# A nanobody against a bacterial DUF59 domain-containing protein

This site asks a binder to cover a cluster of aromatic and aliphatic side chains while accommodating the charged loops around it. Exposed backbone groups also need hydrogen-bond partners, from either the binder or water. The target is a bacterial DUF59 domain-containing protein, and the binder is a nanobody. All structures and binding outcomes here are computational predictions from a model, not measured results.

Target: MVTEEKVKEAVAQVIDPEIRLNVVDLGFIYGIEVEEGNVDIKMTLTTRGCPLHQLLSKQVEEVVHSIEGVKSVKVNLVWDPPWSPKMMTDSAKKFLGFRDDMMEE

Starting nanobody: QVQLQESGGGLVQAGGSLRLSCAASGNVSGIYYMGWYRQAPGKEREFVAGIASRNTNYADSVKGRFTISRDNAKNTVYLQMNSLKPEDTAVYYCAAFRFGEARLYWGQGTQVTVSS

Here is the predicted structure of the unmutated complex.
């Protein structure tokens, strides 16, 4: 059975090769909805038209489509709210060495 | 784009010191955070030290021994490494993060080898 948790685990396999962190830890995934094997994902790309970030959204689609029981996958690209470094998980911030006071402008 | 050039690596005896430099050039506007990372053979790249404005952060393994500093006029960050240990042997990479794009730029790395 396809669950939101299984989808999130699969999406976490997608790595941004420049930052070397997965797209879930980077805070790029704004939402996951699963209904009867149909998966809808809200994902942000920080810059429209960036080939690397568009490749990441394609990879998200591919890993989710490979889950047993998935019937369809839609990756919805959103830019609201704008991404910020505060959206990263604590694990990602630790890997990059970011403290909260280092992310204030 | 942003180019980062590390220098100052080399071979040093345990207990010794080295100073690494990283000069940033190109489109440096919007780069707020700069940091040092290291990668030993067969291991993942790990955080060493970072600086943003006046705030610094250090990996626990280097606290008290390493100091990061920044010369904004030269767009250069430094890593002063004292009391070096064989465990500090790695390729050291400078990195710069442009928050508005979630883009991390890497230098090509400088080898630091600490012999016992």
């Amino acid at each position: 059975m396809v669950t939101e948790e299984k989808v999130k685990e699969a999406v976490a396999q997608v790595i941004d090769p420049e930052i070397r962190l997965n797209v879930v830890d980077l805070g790029f995934i704004y939402g996951i909805e699963v209904e009867e094997g149909n998966v809808d994902i809200k994902m942000t790309l920080t810059t429209r038209g960036c080939p690397l970030h568009q490749l990441l959204s394609k990879q998200v689609e591919e890993v989710v489509h490979s889950i047993e029981g998935v019937k369809s996958v839609k990756v919805n690209l959103v830019w609201d709210p704008p991404w910020s470094p505060k959206m990263m998980t604590d694990s990602a911030k630790k890997f990059l060495g970011f403290r909260d006071d280092m992310m204030e402008e | 784009q942003v180019q980062l050039q590390e220098s100052g690596g080399g071979l040093v005896q345990a207990g010794g010191s080295l100073r690494l430099s990283c000069a940033a050039s190109g489109n440096v506007s919007g780069i707020y955070y700069m940091g040092w990372y290291r990668q030993a053979p067969g291991k993942e790249r790990e955080f060493v030290a970072g600086i943003a404005s006046r705030n610094t952060n250090y990996a626990d393994s280097v606290k008290g021994r390493f100091t990061i500093s920044r010369d904004n006029a030269k767009n250069t960050v430094y890593l002063q490494m004292n009391s070096l240990k064989p465990e500090d042997t790695a390729v050291y990479y400078c990195a710069a993060f442009r928050f508005g794009e979630a883009r991390l730029y890497w230098g090509q790395g400088t080898q630091v080898t600490v012999s016992s």

Residues are numbered sequentially along each chain, without an antibody numbering scheme. Each round changes the nanobody and is compared with the reference, the best design up to that point.

## 1. Positions 55 and 97

N to M at position 55 (CDR2), with F to L at position 97 (CDR3), is expected to reduce affinity sharply. The variant cannot be placed reliably on the target. In the reference, N55 hydrogen-bonds to the backbone of target D101, and F97 rests against target W83 and F98. Methionine's side chain cannot donate that bond and leucine offers less surface, so either could be responsible.

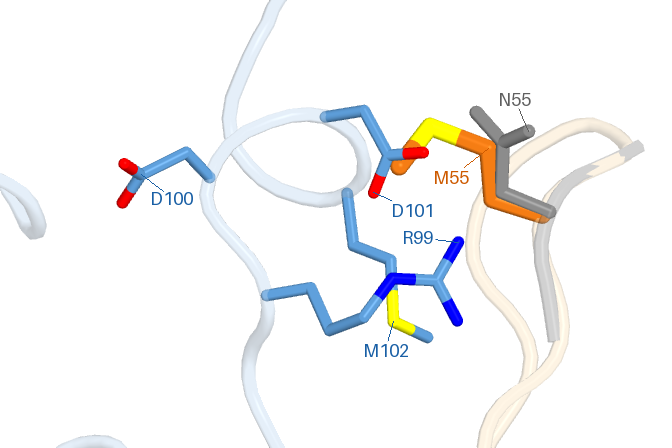
N to M at position 55 is overlaid on the reference pose near target R99, D101 and M102, with the old side chain gray, the new one orange and target residues blue. Here and below, any dashes link polar atoms that lie close in one sampled model; a bond that most other predictions lack is treated as absent in the text.

## 2. Positions 56 and 57

The calculation strongly disfavors T to D at position 56 with N to D at position 57, both in CDR2. No dependable pose emerges. In the reference, T56 bonds through its backbone to target R99, while N57 bonds to the backbone of target G97 and lies against R99 and M102. Aspartate lacks asparagine's donor group, and two new carboxylates may suit this acidic stretch poorly despite the arginine.

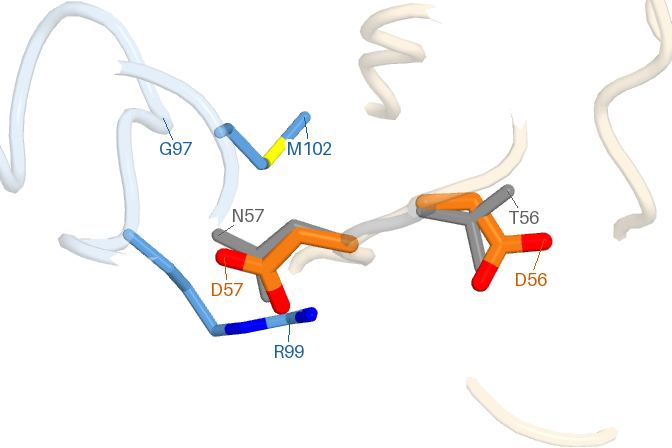
The aspartates at positions 56 and 57 are overlaid on the reference pose beside target G97, R99 and M102.

## 3. Positions 55 and 104

N to K at position 55 and L to M at position 104 (CDR3) are together expected to enhance affinity. K55 keeps the backbone bond to target D101 and adds a salt bridge to its carboxylate. M104 retains leucine's contact with target I19 and also reaches L96. Charge pairing and wider nonpolar coverage could both contribute. This variant becomes the reference.

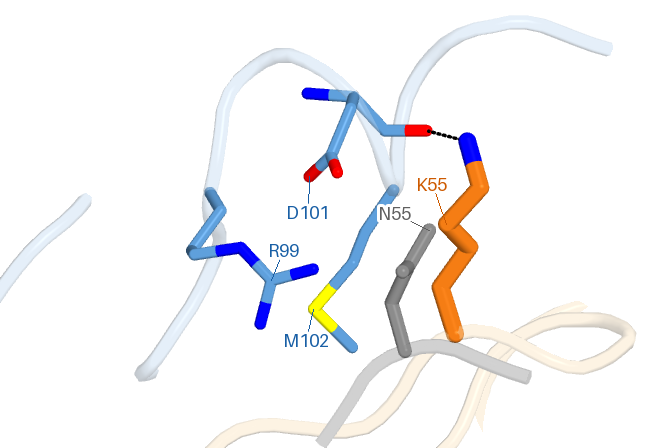
N to K at position 55 is shown with target R99, D101 and M102.

## 4. Positions 55 and 97

Changing K to N at position 55 and F to Y at position 97 is heavily disfavored. The binding geometry becomes uncertain. Asparagine gives up the salt bridge, but the starting design has a defined pose with N55, which casts suspicion on tyrosine. Its hydroxyl may fit badly among target I19, W83 and F98, which surround F97 in the reference.

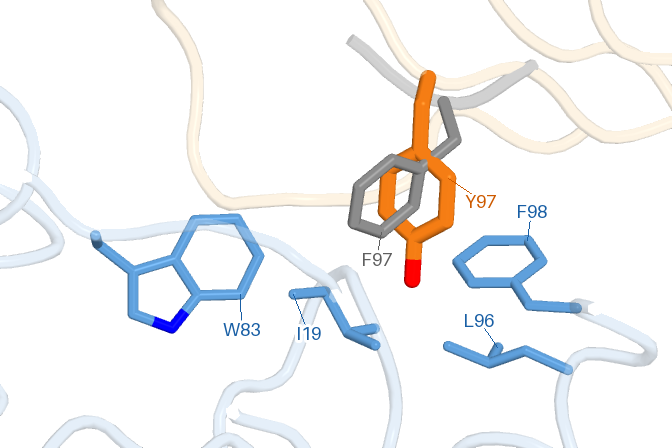
F to Y at position 97 is overlaid on the reference pose among target I19, W83, L96 and F98.

## 5. Positions 56 and 99

T to K at position 56 with F to Y at position 99 (CDR3) is expected to cause a large drop in affinity. K56 preserves the backbone bond to target R99. F99 touches target P85, F98 and M103, whereas Y99 finds no lasting partner, perhaps because its hydroxyl is awkward in that nonpolar patch. Bonds to target E104 and T46 also disappear. New contacts from binder Y32 to target P85 and binder N57 to target R99 evidently do not compensate.

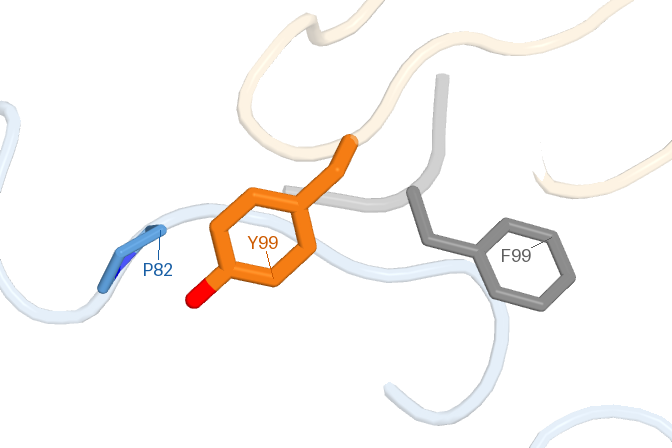
F to Y at position 99 is shown near target P82, with the old binder overlaid on the new pose.

## 6. Positions 33 and 99

Y to Q at position 33 (CDR1), paired with F to W at position 99, is expected to reduce affinity. W99 keeps phenylalanine's three partners. Q33 still bonds to the backbone of target L96 but loses the ring's contact with target F98 and M102. Nearby, binder Y37 trades packing against target L96 for contacts with F95, and binder F97 loses target F98. Thinner hydrophobic coverage is a plausible cause.

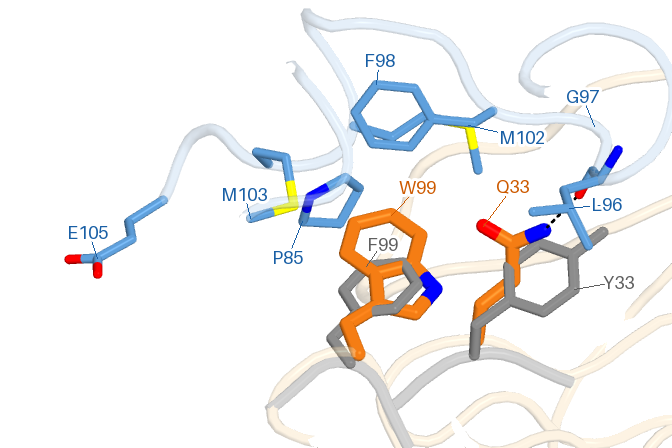
Y to Q at position 33 and F to W at position 99 are shown with target P85, L96, F98, M102 and M103.

## 7. Positions 33 and 97

Y to I at position 33 with F to V at position 97 is strongly disfavored by the calculation. The complex is left poorly defined. Both original rings touch target F98, and these smaller, branched side chains probably cannot cover the same surface.

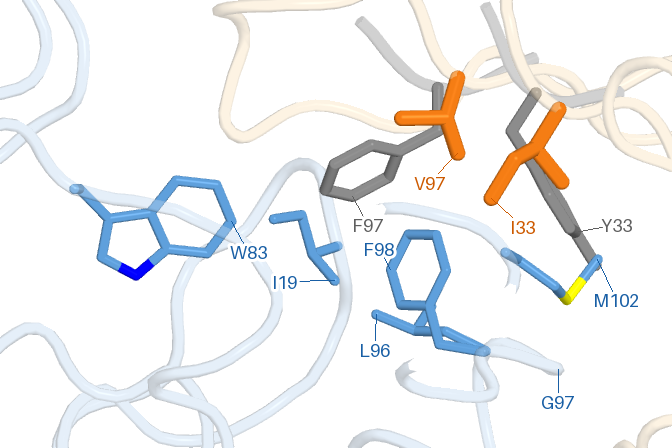
Y to I at position 33 and F to V at position 97 are shown with target I19, W83, F98 and M102.

## 8. Positions 32 and 56

Y to L at position 32 (CDR1) and T to L at position 56 leave predicted affinity essentially unchanged. L32 exchanges a bond to the backbone of target E104 for contact with E105. L56 keeps the bond to target R99, as suits an interaction made by the main chain. Neither change is carried forward.

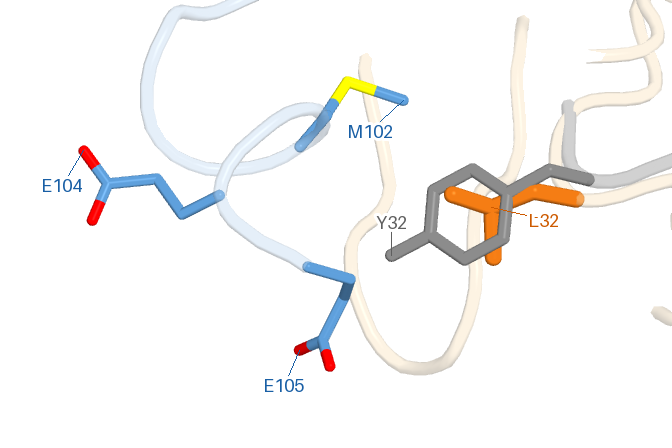
Y to L at position 32 is shown beside target M102, E104 and E105.

## 9. Positions 32 and 97

The calculation weighs heavily against Y to F at position 32 with F to T at position 97. It finds no trustworthy binding mode. F32 cannot make the bond to target E104, but round 8 tolerates that loss. The likelier problem is a small, polar threonine facing target I19, W83 and F98.

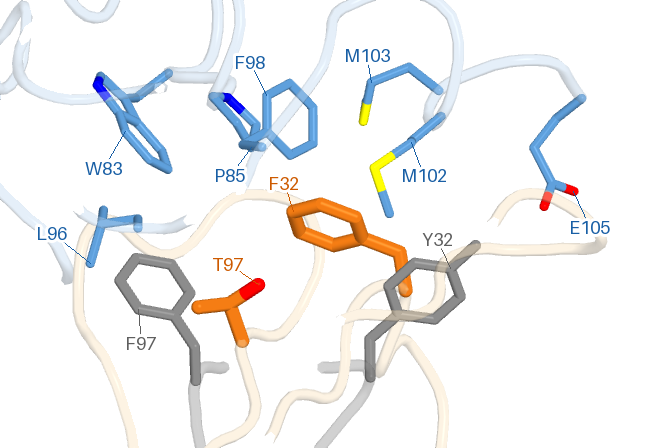
Y to F at position 32 and F to T at position 97 are shown with target W83, F98, M102 and E105.

## 10. Positions 50 and 51

G to Y at position 50 and I to T at position 51, both in CDR2, are expected to reduce affinity greatly. The nanobody's placement becomes unreliable. The original residues only graze target M102, so lost contacts explain little. Tyrosine may crowd the interface, or threonine may weaken support for the loop.

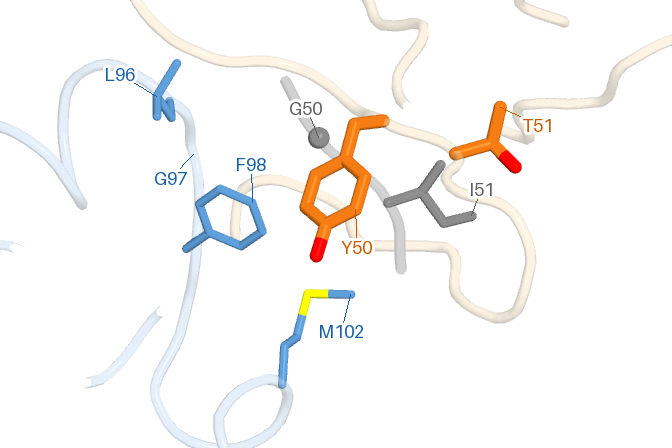
G to Y at position 50 and I to T at position 51 are shown near target L96, G97, F98 and M102.

## 11. Positions 52 and 104

A to M at position 52 (CDR2) with M to K at position 104 is strongly disfavored. No convincing complex results. A52 sits against target M102, where a longer side chain may not fit. Lysine would bring a charge to target I19 and L96, which have a nonpolar partner in binder M104.

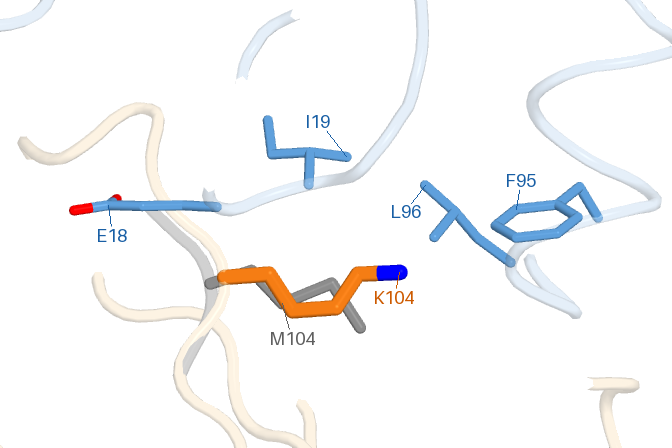
M to K at position 104 is overlaid on the reference pose near target E18, I19, F95 and L96.

## 12. Positions 32 and 100

Y to D at position 32 with G to A at position 100 (CDR3) is favored by the calculation. The contacts do not explain why. D32 loses the bond to target E104 and gains no stable partner, while A100, like glycine, only brushes target T46. Alanine might stiffen the loop, but its effect is not isolated. Both changes enter the reference.

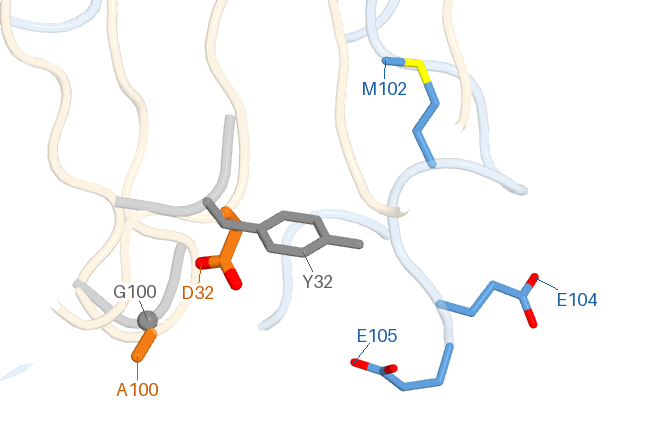
Y to D at position 32 and G to A at position 100 are shown, with target M102, E104 and E105 drawn.

## 13. Positions 33 and 57

Y to G at position 33 with N to Y at position 57 is expected to reduce affinity severely. The pose is unresolved. Glycine removes the ring that covers target F98 and M102. Tyrosine may be too bulky to reproduce asparagine's bond to the backbone of target G97.

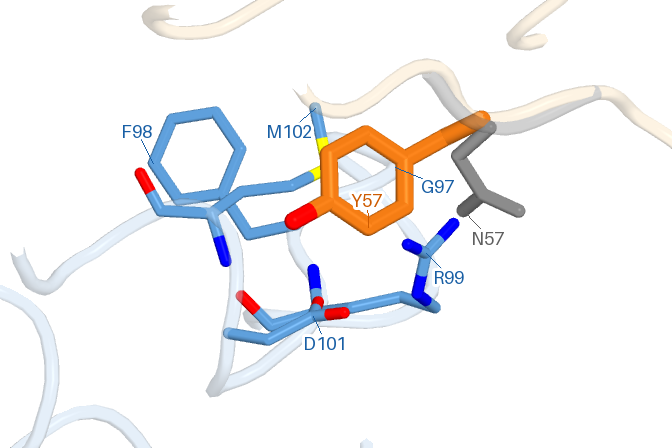
N to Y at position 57 is overlaid on the reference pose beside target G97, R99 and M102.

## 14. Positions 53 and 100

S to H at position 53 (CDR2) with A to S at position 100 makes little difference to the calculation. H53 replaces serine's bond to the backbone of target E104 with one to the backbone of M102, and leans against E105. S100 remains at the margin of target T46. The exchange appears even, and the reference stands.

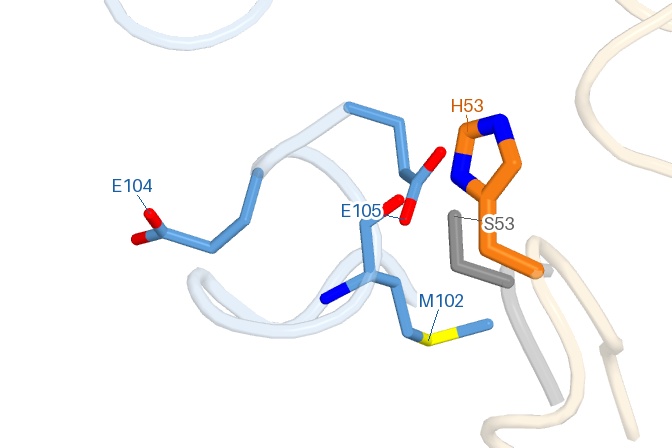
S to H at position 53 is shown with target M102, E104 and E105.

## 15. Positions 56 and 100

T to L at position 56 with A to V at position 100 leaves expected affinity about level. The main-chain bond to target R99 persists, and valine makes only glancing contact with target T46. Neither side chain appears to add anything, and neither is kept.

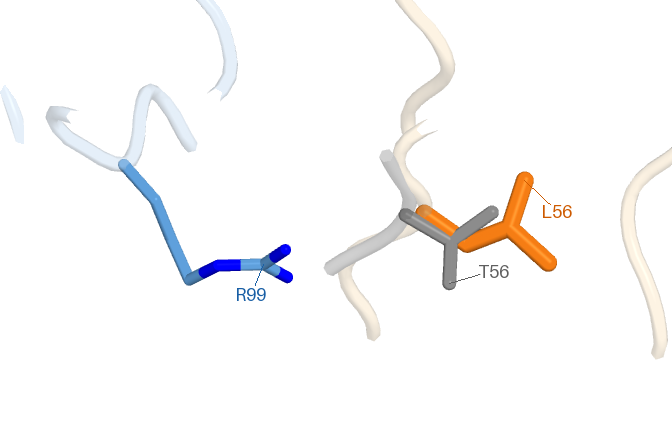
T to L at position 56 is shown beside target R99.

## 16. Positions 55 and 101

K to R at position 55 with E to Q at position 101 (CDR3) is neither favored nor disfavored. R55 keeps the salt bridge to target D101 and the contact with M102, and adds a backbone bond to D101 that lysine lacks in this reference. Q101 bonds to target T46 through its main chain, as glutamate does, so that charge seems dispensable. The reference is retained.

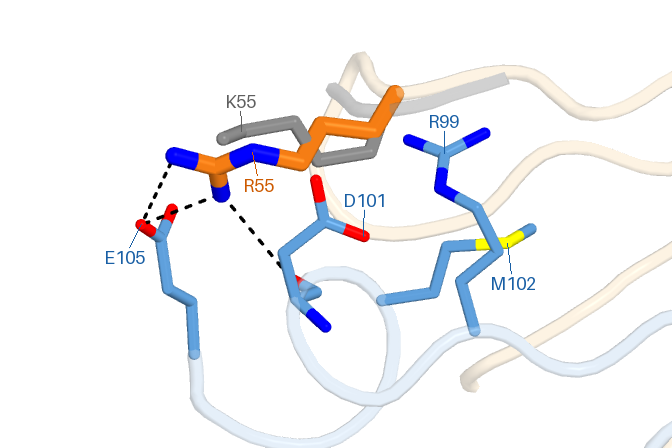
K to R at position 55 is shown with target R99, D101, M102 and E105.

## 17. Positions 33 and 53

Y to F at position 33 together with S to Y at position 53 is expected to enhance affinity. F33 gives up the bond to target L96 but still covers F98 and M102. Y53 trades serine's hydrogen bond for broad contact with target M102, E104 and E105. Binder K55 swaps its salt bridge for a backbone bond to target D101, and binder N57 gains a bond to target R99. Set beside round 6, this suggests that the ring at position 33 matters more than its hydrogen bond. Both changes are kept.

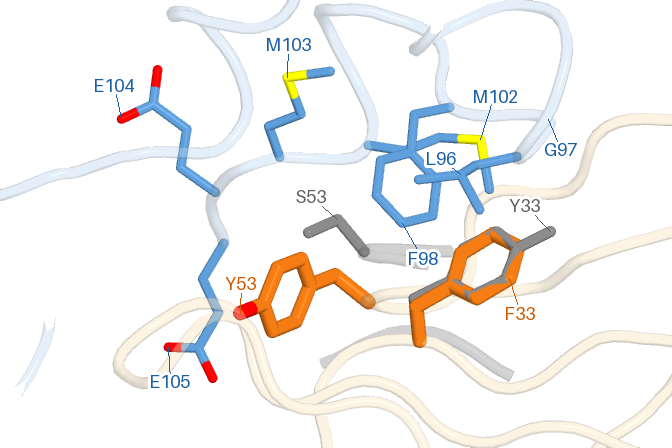
Y to F at position 33 and S to Y at position 53 are shown with target L96, F98, M102, E104 and E105.

## What the predictions favor

The best design is that of round 17, which carries D32, F33, Y53, K55, A100 and M104. Its modelled interface is well defined, and the calculation strongly favors it over the start.

Final nanobody: QVQLQESGGGLVQAGGSLRLSCAASGNVSGIDFMGWYRQAPGKEREFVAGIAYRKTNYADSVKGRFTISRDNAKNTVYLQMNSLKPEDTAVYYCAAFRFAEARMYWGQGTQVTVSS

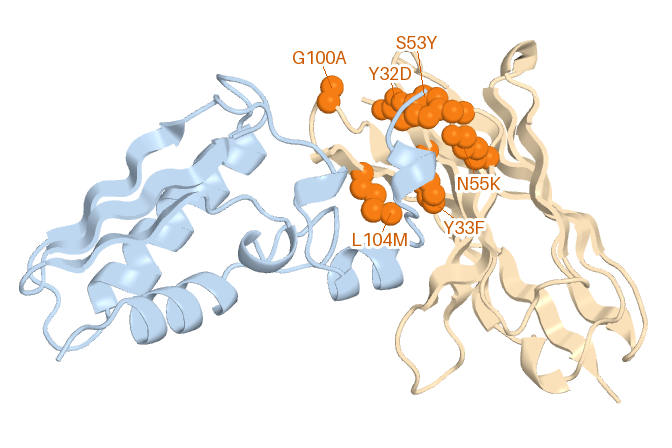
The final complex shows the target in pale blue and the binder in pale orange, with side chains that differ from the start as orange spheres.

The predictions favor nonpolar rings around target F98, supplied by binder positions 33, 97 and 99. Every variant replacing F97 is strongly disfavored, although each carries a second change. Binder M104 covers target I19 and L96, and framework Y37 and F47 also meet L96.

Along the target's polar tail, the favored design offers a ring at position 53, a long basic side chain at 55 and asparagine at 57. Elsewhere, binder R103 pairs with target E18, though it is never varied. Binder positions 32, 56, 100 and 101 appear more permissive.

Because all changes come in pairs, the cautions are inferences. The predictions argue against hydroxyls at binder positions 97 and 99, non-aromatic side chains at 33 and 97, bulk at 50, 52 and 57, paired acids at 56 and 57, and a charge at 104.